# A nanobody interface on steroid Delta-isomerase

The surface that this nanobody covered on bacterial steroid Delta-isomerase combined a hydrophobic patch on the strands, a partly polar helix face, a proline-rich loop and the C-terminal segment. CDR3 reached across the helix and strands, with CDR2 and the framework alongside.

Target sequence: MPDPVRMEAAVHEYVAAFADGSPERVAALFAEDATVEDPVGTPPHVGREAILVFYAESMKTGAKLTLEGPVRLTADHAVFPFSVHLHWEGSDKRVDVIDTFRFNENNQIIEMRAYFGPLNMHGFA

Starting nanobody: QVQLVESGGGLVQAGGSLRLSCAASGLTSEINTMAWFRRAPGKEREFVAAIFWYGGMTYYADSVKGRFTISRDHAKNTVSLQMNSLRPEDTAVYYCAANTSRRGSVIAQIISMEYWGQGTRVTVSA

Backbone model:
């Protein structure tokens, strides 16, 4: 079983990596064959190389993350609410998201899913 | 070479409707996202609506929600924008944009479009 202390630490590292604009720090949290489904209902990005590209391109927006509540932990999942913040075209944008991370025995993320839809996007006017 | 060609612009009175279309051609990869942006006289280009090819998810600027509807035709690589309850403030050149890759988040894709059309003019008179 993954270690719950390490699972919670991974959430904080994920947030910190965005603060630093470091997609490499995010990608390092994932297993080699992990998946990212962002948002849920879209084809996942498969493998650490694709995941690195996804976060590198996402971070070009200048997006920063704010945890909006406690991380929920199960035997092998971390589930957390957060907001994405960025400034674009003269105004602030915000997206309200819940992520789930599922971990393997080596405390690496093997599956990430992001839950949000159009009603969770604010400031796009 | 990829080309996006808009059509359907014109002059309409406030409260009226128009339907814009955009056809993509010359693609070597499948469309992932298509969107509409607009530029009003003397203003910067702004986001209007986007549709993602997988799942058909749609996103709208707050200023057009409930009035505009974006839709797609998979077989023709075409996106349409149904514009209802038009206001003088909707007067702009409307641009079609597209991405063929799923690079980055939804936000990243909307703000960094790969291909752009030349635009179609919409004028809404009082």

All structures and outcomes here were predicted by a model and may not match real binding. Numbering is sequential along each chain and follows no antibody scheme. Substitutions always refer to the binder, and each variant was compared with its parent, the best design up to that point.

## CDR3 and CDR2 across the helix and proline-rich loop

The CDR3 substitutions R102F, S105I and I110W were together predicted to reduce affinity. R102 had hydrogen-bonded to the backbone of target P43 and rested against P43 and H45, whereas phenylalanine only met target T42. I105 added packing on target S58 and T61, and W110 reached target F124, but binder I107 left target V95. The added hydrophobic contact apparently did not repay the losses.

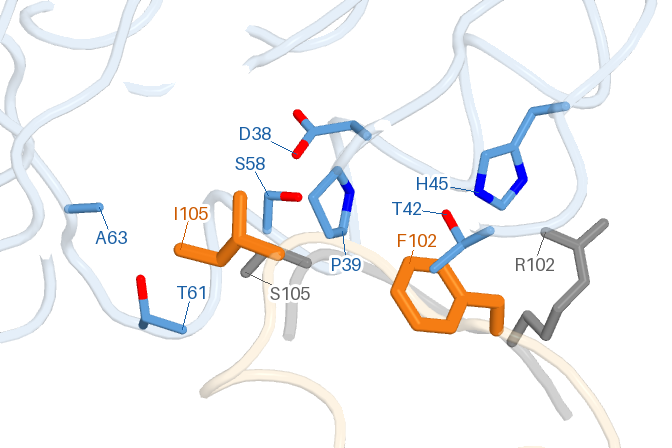
R102F and S105I near target T42, H45, S58 and T61, with old side chains gray, new ones orange and target residues blue. Dashes in these pictures mark polar contacts in a single prediction; the text counts only contacts that most of the models share.

Under Y54P in CDR2 with R102Y, A108G and I111R in CDR3, predicted affinity fell steeply. In the parent, Y54 and R102 lay on the target's proline-rich loop, and I111 against target T61 and W88. The variant could not be placed reliably, so a charge at that nonpolar contact was only one possible cause.

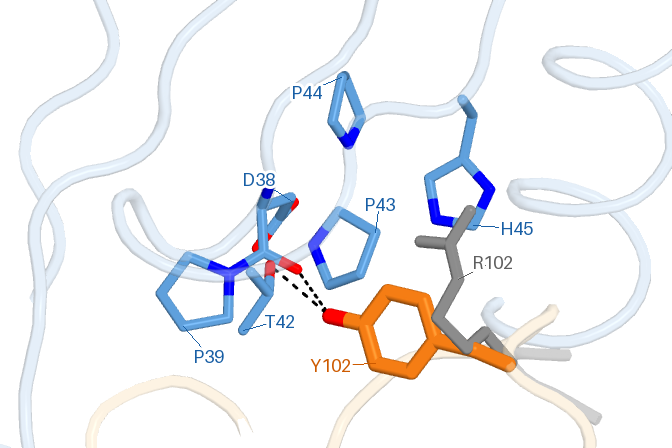
R102Y beside target T42, P43 and H45.

The next variant carried Y54S, M57L and R103Y, and its modelled affinity was far below the parent's. Y54 had covered target G41, T42 and P43, of which serine kept only P43, and L57 scarcely reached target P39, where methionine had packed. Y103 added target V53 to its contact with E57, but CDR3 lost some packing on target L86 and W88. Thinner coverage of both loop and strands may have been responsible.

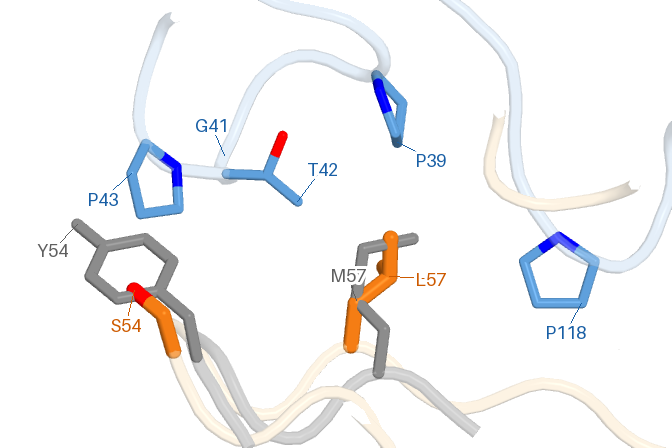
Y54S and M57L near target P39, G41, T42 and P43.

Computationally, the binder carrying A108I alone bound much less favorably than the parent. This CDR3 alanine had only grazed target E57, S58 and T61, and isoleucine left no dependable pose. The space beside the helix was probably too tight for a branched side chain.

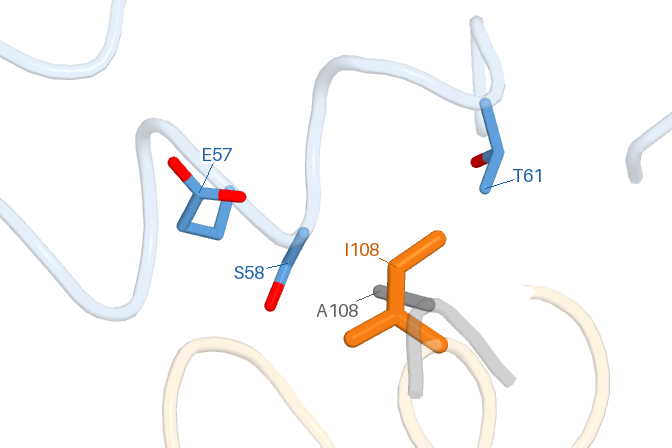
A108I facing target E57, S58 and T61.

G55D, in CDR2, was predicted to make binding much stronger. Glycine had made no steady contact, while aspartate rested on target T42, and nearby binder M57 shifted from target P39 to P118. A short polar side chain plausibly suited this loop edge, although no salt bridge appeared. This variant became the parent.

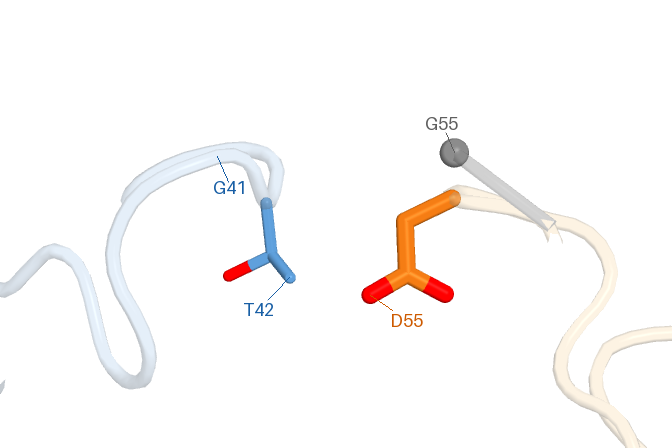
G55D beside target G41 and T42.

## The center of CDR3 and the hydrophobic patch

The variant with G104Q, I107P and A108E was a far worse predicted binder than the parent. I107 had sat among target L86, V95, M121 and F124, while G104 and A108 skimmed the helix. No trustworthy pose emerged. Proline may have distorted CDR3, and glutamate may have been crowded or repelled near target E57.

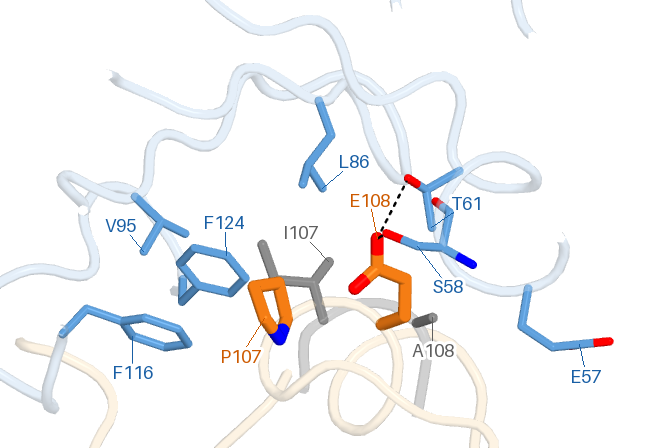
I107P and A108E near target E57, T61, L86, V95 and F124.

Together, R102H, S105L, I107F and I110L were computed to reduce affinity sharply. H102 hydrogen-bonded to target H45 but gave up the arginine's bonds to T42 and the P43 backbone. L105 gained packing on target F54 and S58, F107 extended to target K93, and L110 stayed on target W88. Lost polar bonds or excess bulk could have outweighed the wider contact.

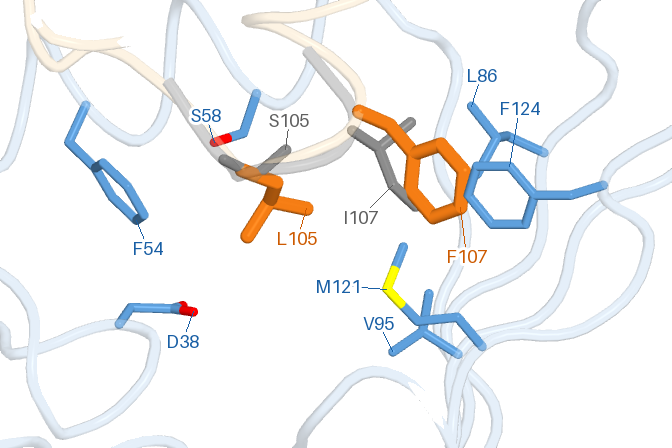
I107F and S105L among target F54, S58, L86, V95 and F124.

## The interface rim and neighboring CDR positions

Under T33S, M57V and T100V, one in each CDR, expected affinity moved upward. V57 lay on target P118 as methionine had, and binder positions 33 and 100 had no steady target contact before or after. The contacts did not explain the gain. All three substitutions were carried forward with G55D.

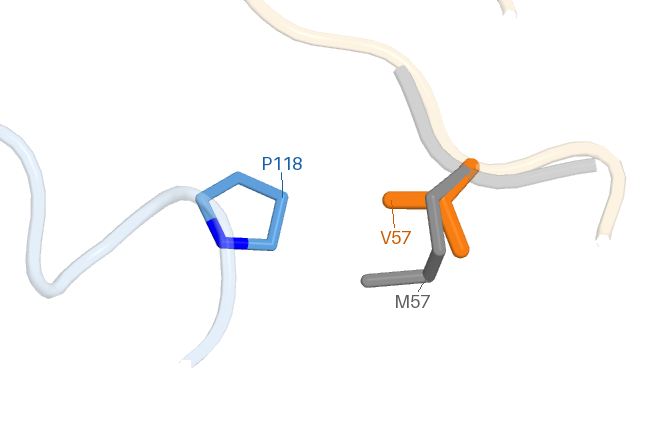
M57V against target P118.

Another variant combined R103F, S105V and I107R in CDR3, and its predicted affinity was greatly lowered. In the parent, R103 met target E57, the S105 backbone bonded to target S58, and I107 occupied the hydrophobic patch. The new pose was uncertain, but burying arginine among target L86, V95 and F124 would likely have been costly.

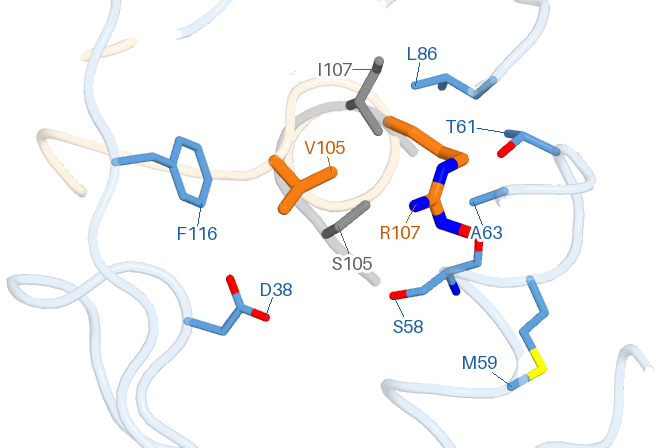
I107R and S105V near target D38, S58, L86 and F116.

In the computation, the binder with Y59W, S105Y, I110W and I111K compared very unfavorably with the parent. Y59 had rested on target P118 and M121, and both isoleucines on target W88. With no reliable pose, crowding by the larger rings could not be distinguished from the cost of lysine at a hydrophobic contact.

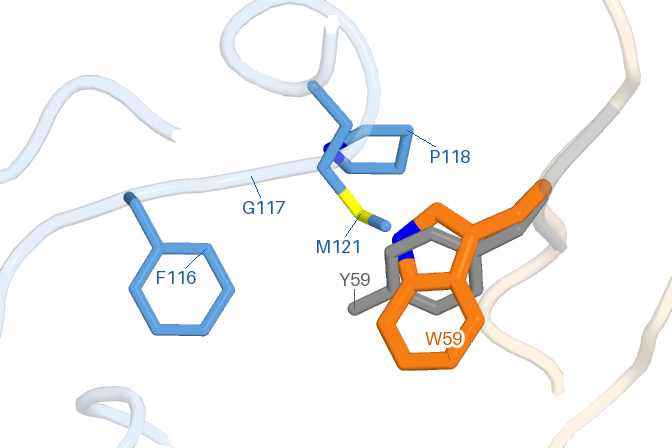
Y59W, laid onto the parent's pose, near target F116, G117, P118 and M121.

According to the prediction, S101D would make binding weaker. Neither side chain at this CDR3 position steadily touched the target, but adjacent R102 lost its hydrogen bond to target T42 and its packing on P43. The new carboxylate may have drawn the arginine out of position.

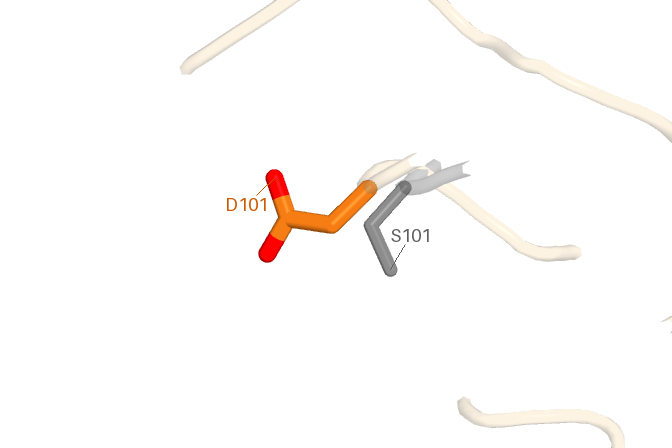
S101D, with no target residue close enough to be drawn.

## Contacts with the proline-rich loop and the strands

Against this target, the variant with D55N, R102T and I107L was modelled as a much poorer binder than the parent. N55 only brushed target T42, and T102 lost the arginine's hydrogen bonds to target T42, P43 and H45. L107 kept target L86 and F124 but not V95. A loosened hold on the loop was a plausible cause, though no substitution was isolated.

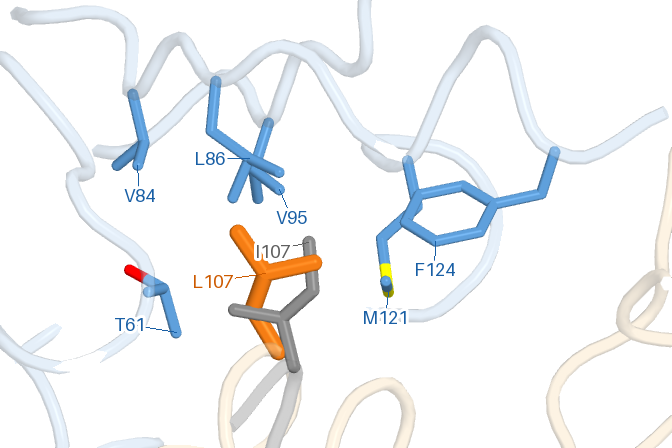
I107L among target L86, V95, M121 and F124.

The combination of Y54F, I107L, I111V and M113P was predicted to enhance affinity. V111 retained target T61 and W88, added L86 and F124, and hydrogen-bonded through its backbone to W88. L107 kept the isoleucine's contacts and added target M121. Binder F54 held target P43 but not T42, position 113 stayed out of steady contact, and framework F47 moved from target W88 and E89 to F124.

CDR3 seemed to have settled more closely into the patch, though no single substitution could be credited. All four entered the parent, suggesting that leucine at 107 had not by itself sunk the preceding variant.

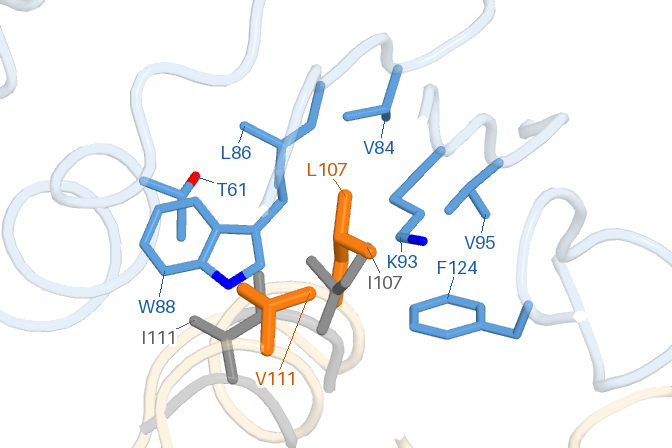
I107L and I111V against target T61, L86, W88, V95 and F124.

## The helix face, C-terminal segment and patch edge

Under S105G, computed affinity dropped a long way. The backbone hydrogen bond to target S58 disappeared, and glycine only skirted target F54 and S58. Farther off, binder Y59 left target G117, and binder D62 lost its backbone bond to target A125. Since isoleucine and leucine at 105 had preserved the S58 bond, glycine's flexibility was a likelier cause of its loss than the missing hydroxyl.

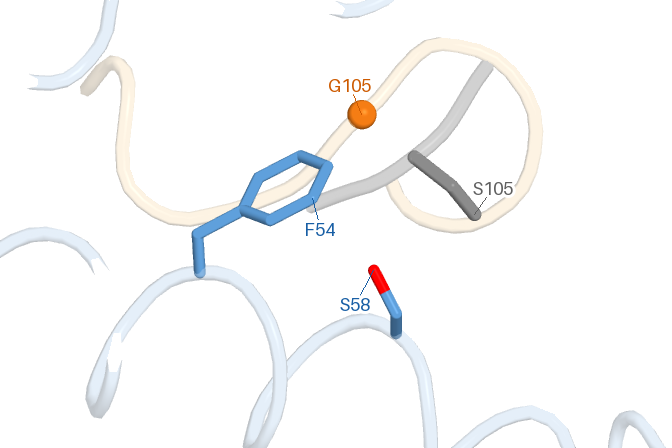
S105G beside target F54 and S58.

With Y59M in CDR2, predicted affinity was much lower than the parent's. Methionine still met target P118 and M121 but not G117, and framework D62 and S63 lost their hydrogen bonds to target A125. The tyrosine ring may have helped align the binder with the target's C-terminus.

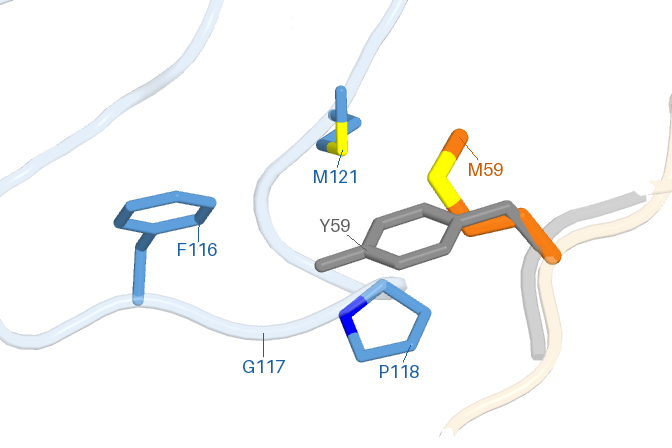
Y59M near target G117, P118 and M121.

Computationally, the binder carrying R103I, G104F, A108L and I110L bound far less well than the parent. In this parent it was R103 that hydrogen-bonded to target T42 and the P43 backbone, and isoleucine traded those bonds for packing on target V53 and E57. F104 and L108 pressed on the helix, while L110 kept target F124 but lost M121. Both the lost bonds and bulk beside the helix probably contributed.

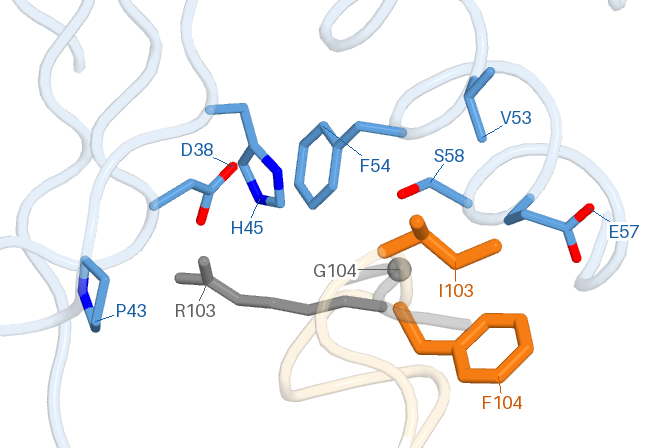
R103I and G104F near target P43, H45, V53 and E57.

V111W was predicted to make binding much weaker. Valine had fitted among target T61, L86, W88 and F124, and tryptophan gave no credible placement. The site had accommodated isoleucine and valine, so an indole was probably too large.

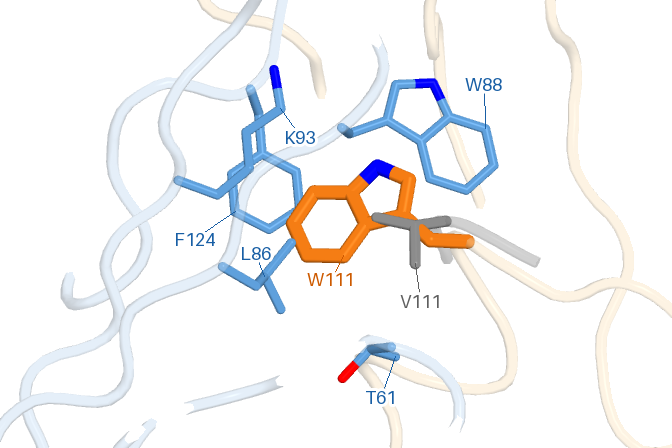
V111W among target T61, L86, W88 and F124.

The G104R variant was a worse predicted binder than the parent. Glycine had lightly touched the helix, whereas arginine lay on target E57. Binder R102 moved from E57 to target P43, and the contact with target G117 and the bond from binder D62 to target A125 were lost. The added arginine may have displaced an existing partner of E57 for no net benefit.

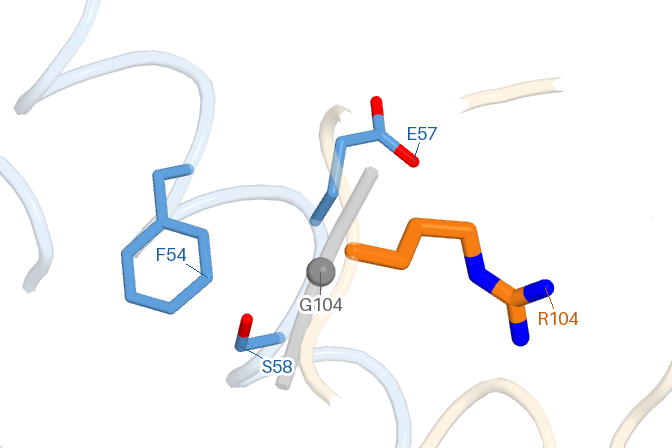
G104R beside target F54, E57 and S58.

## The interface as a whole

The best design carried T33S, Y54F, G55D, M57V, T100V, I107L, I111V and M113P. It was predicted to bind far better than the starting nanobody, with a confidently modelled interface.

Final nanobody: QVQLVESGGGLVQAGGSLRLSCAASGLTSEINSMAWFRRAPGKEREFVAAIFWFDGVTYYADSVKGRFTISRDHAKNTVSLQMNSLRPEDTAVYYCAANVSRRGSVLAQIVSPEYWGQGTRVTVSA

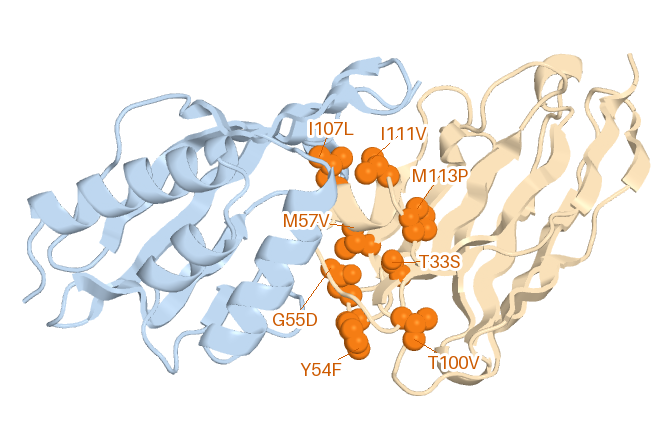
The final complex, with the target pale blue, the binder pale orange and side chains that differ from the start as orange spheres.

The predictions favored aliphatic side chains of moderate size in CDR3: V106 on target P39 and F116, and L107, I110 and V111 across the patch formed by target L86, W88, V95, M121 and F124. Around that core they favored polar partners, with R103 hydrogen-bonded to the proline-rich loop, R102 salt-bridged to target E57 and framework R45 to target E89. In CDR2 they favored a ring at 54 against target P43, aspartate at 55, which was the only gain isolated to one substitution, and tyrosine at 59, while framework D62 and S63 held the target's C-terminus.

Along the helix, the models preferred small residues at binder positions 104 and 108, and serine over glycine at 105. Single substitutions also argued against aspartate at 101 and tryptophan at 111. Less directly, combined substitutions argued against removing the arginines at 102 and 103 or placing a charge at 107 or 111.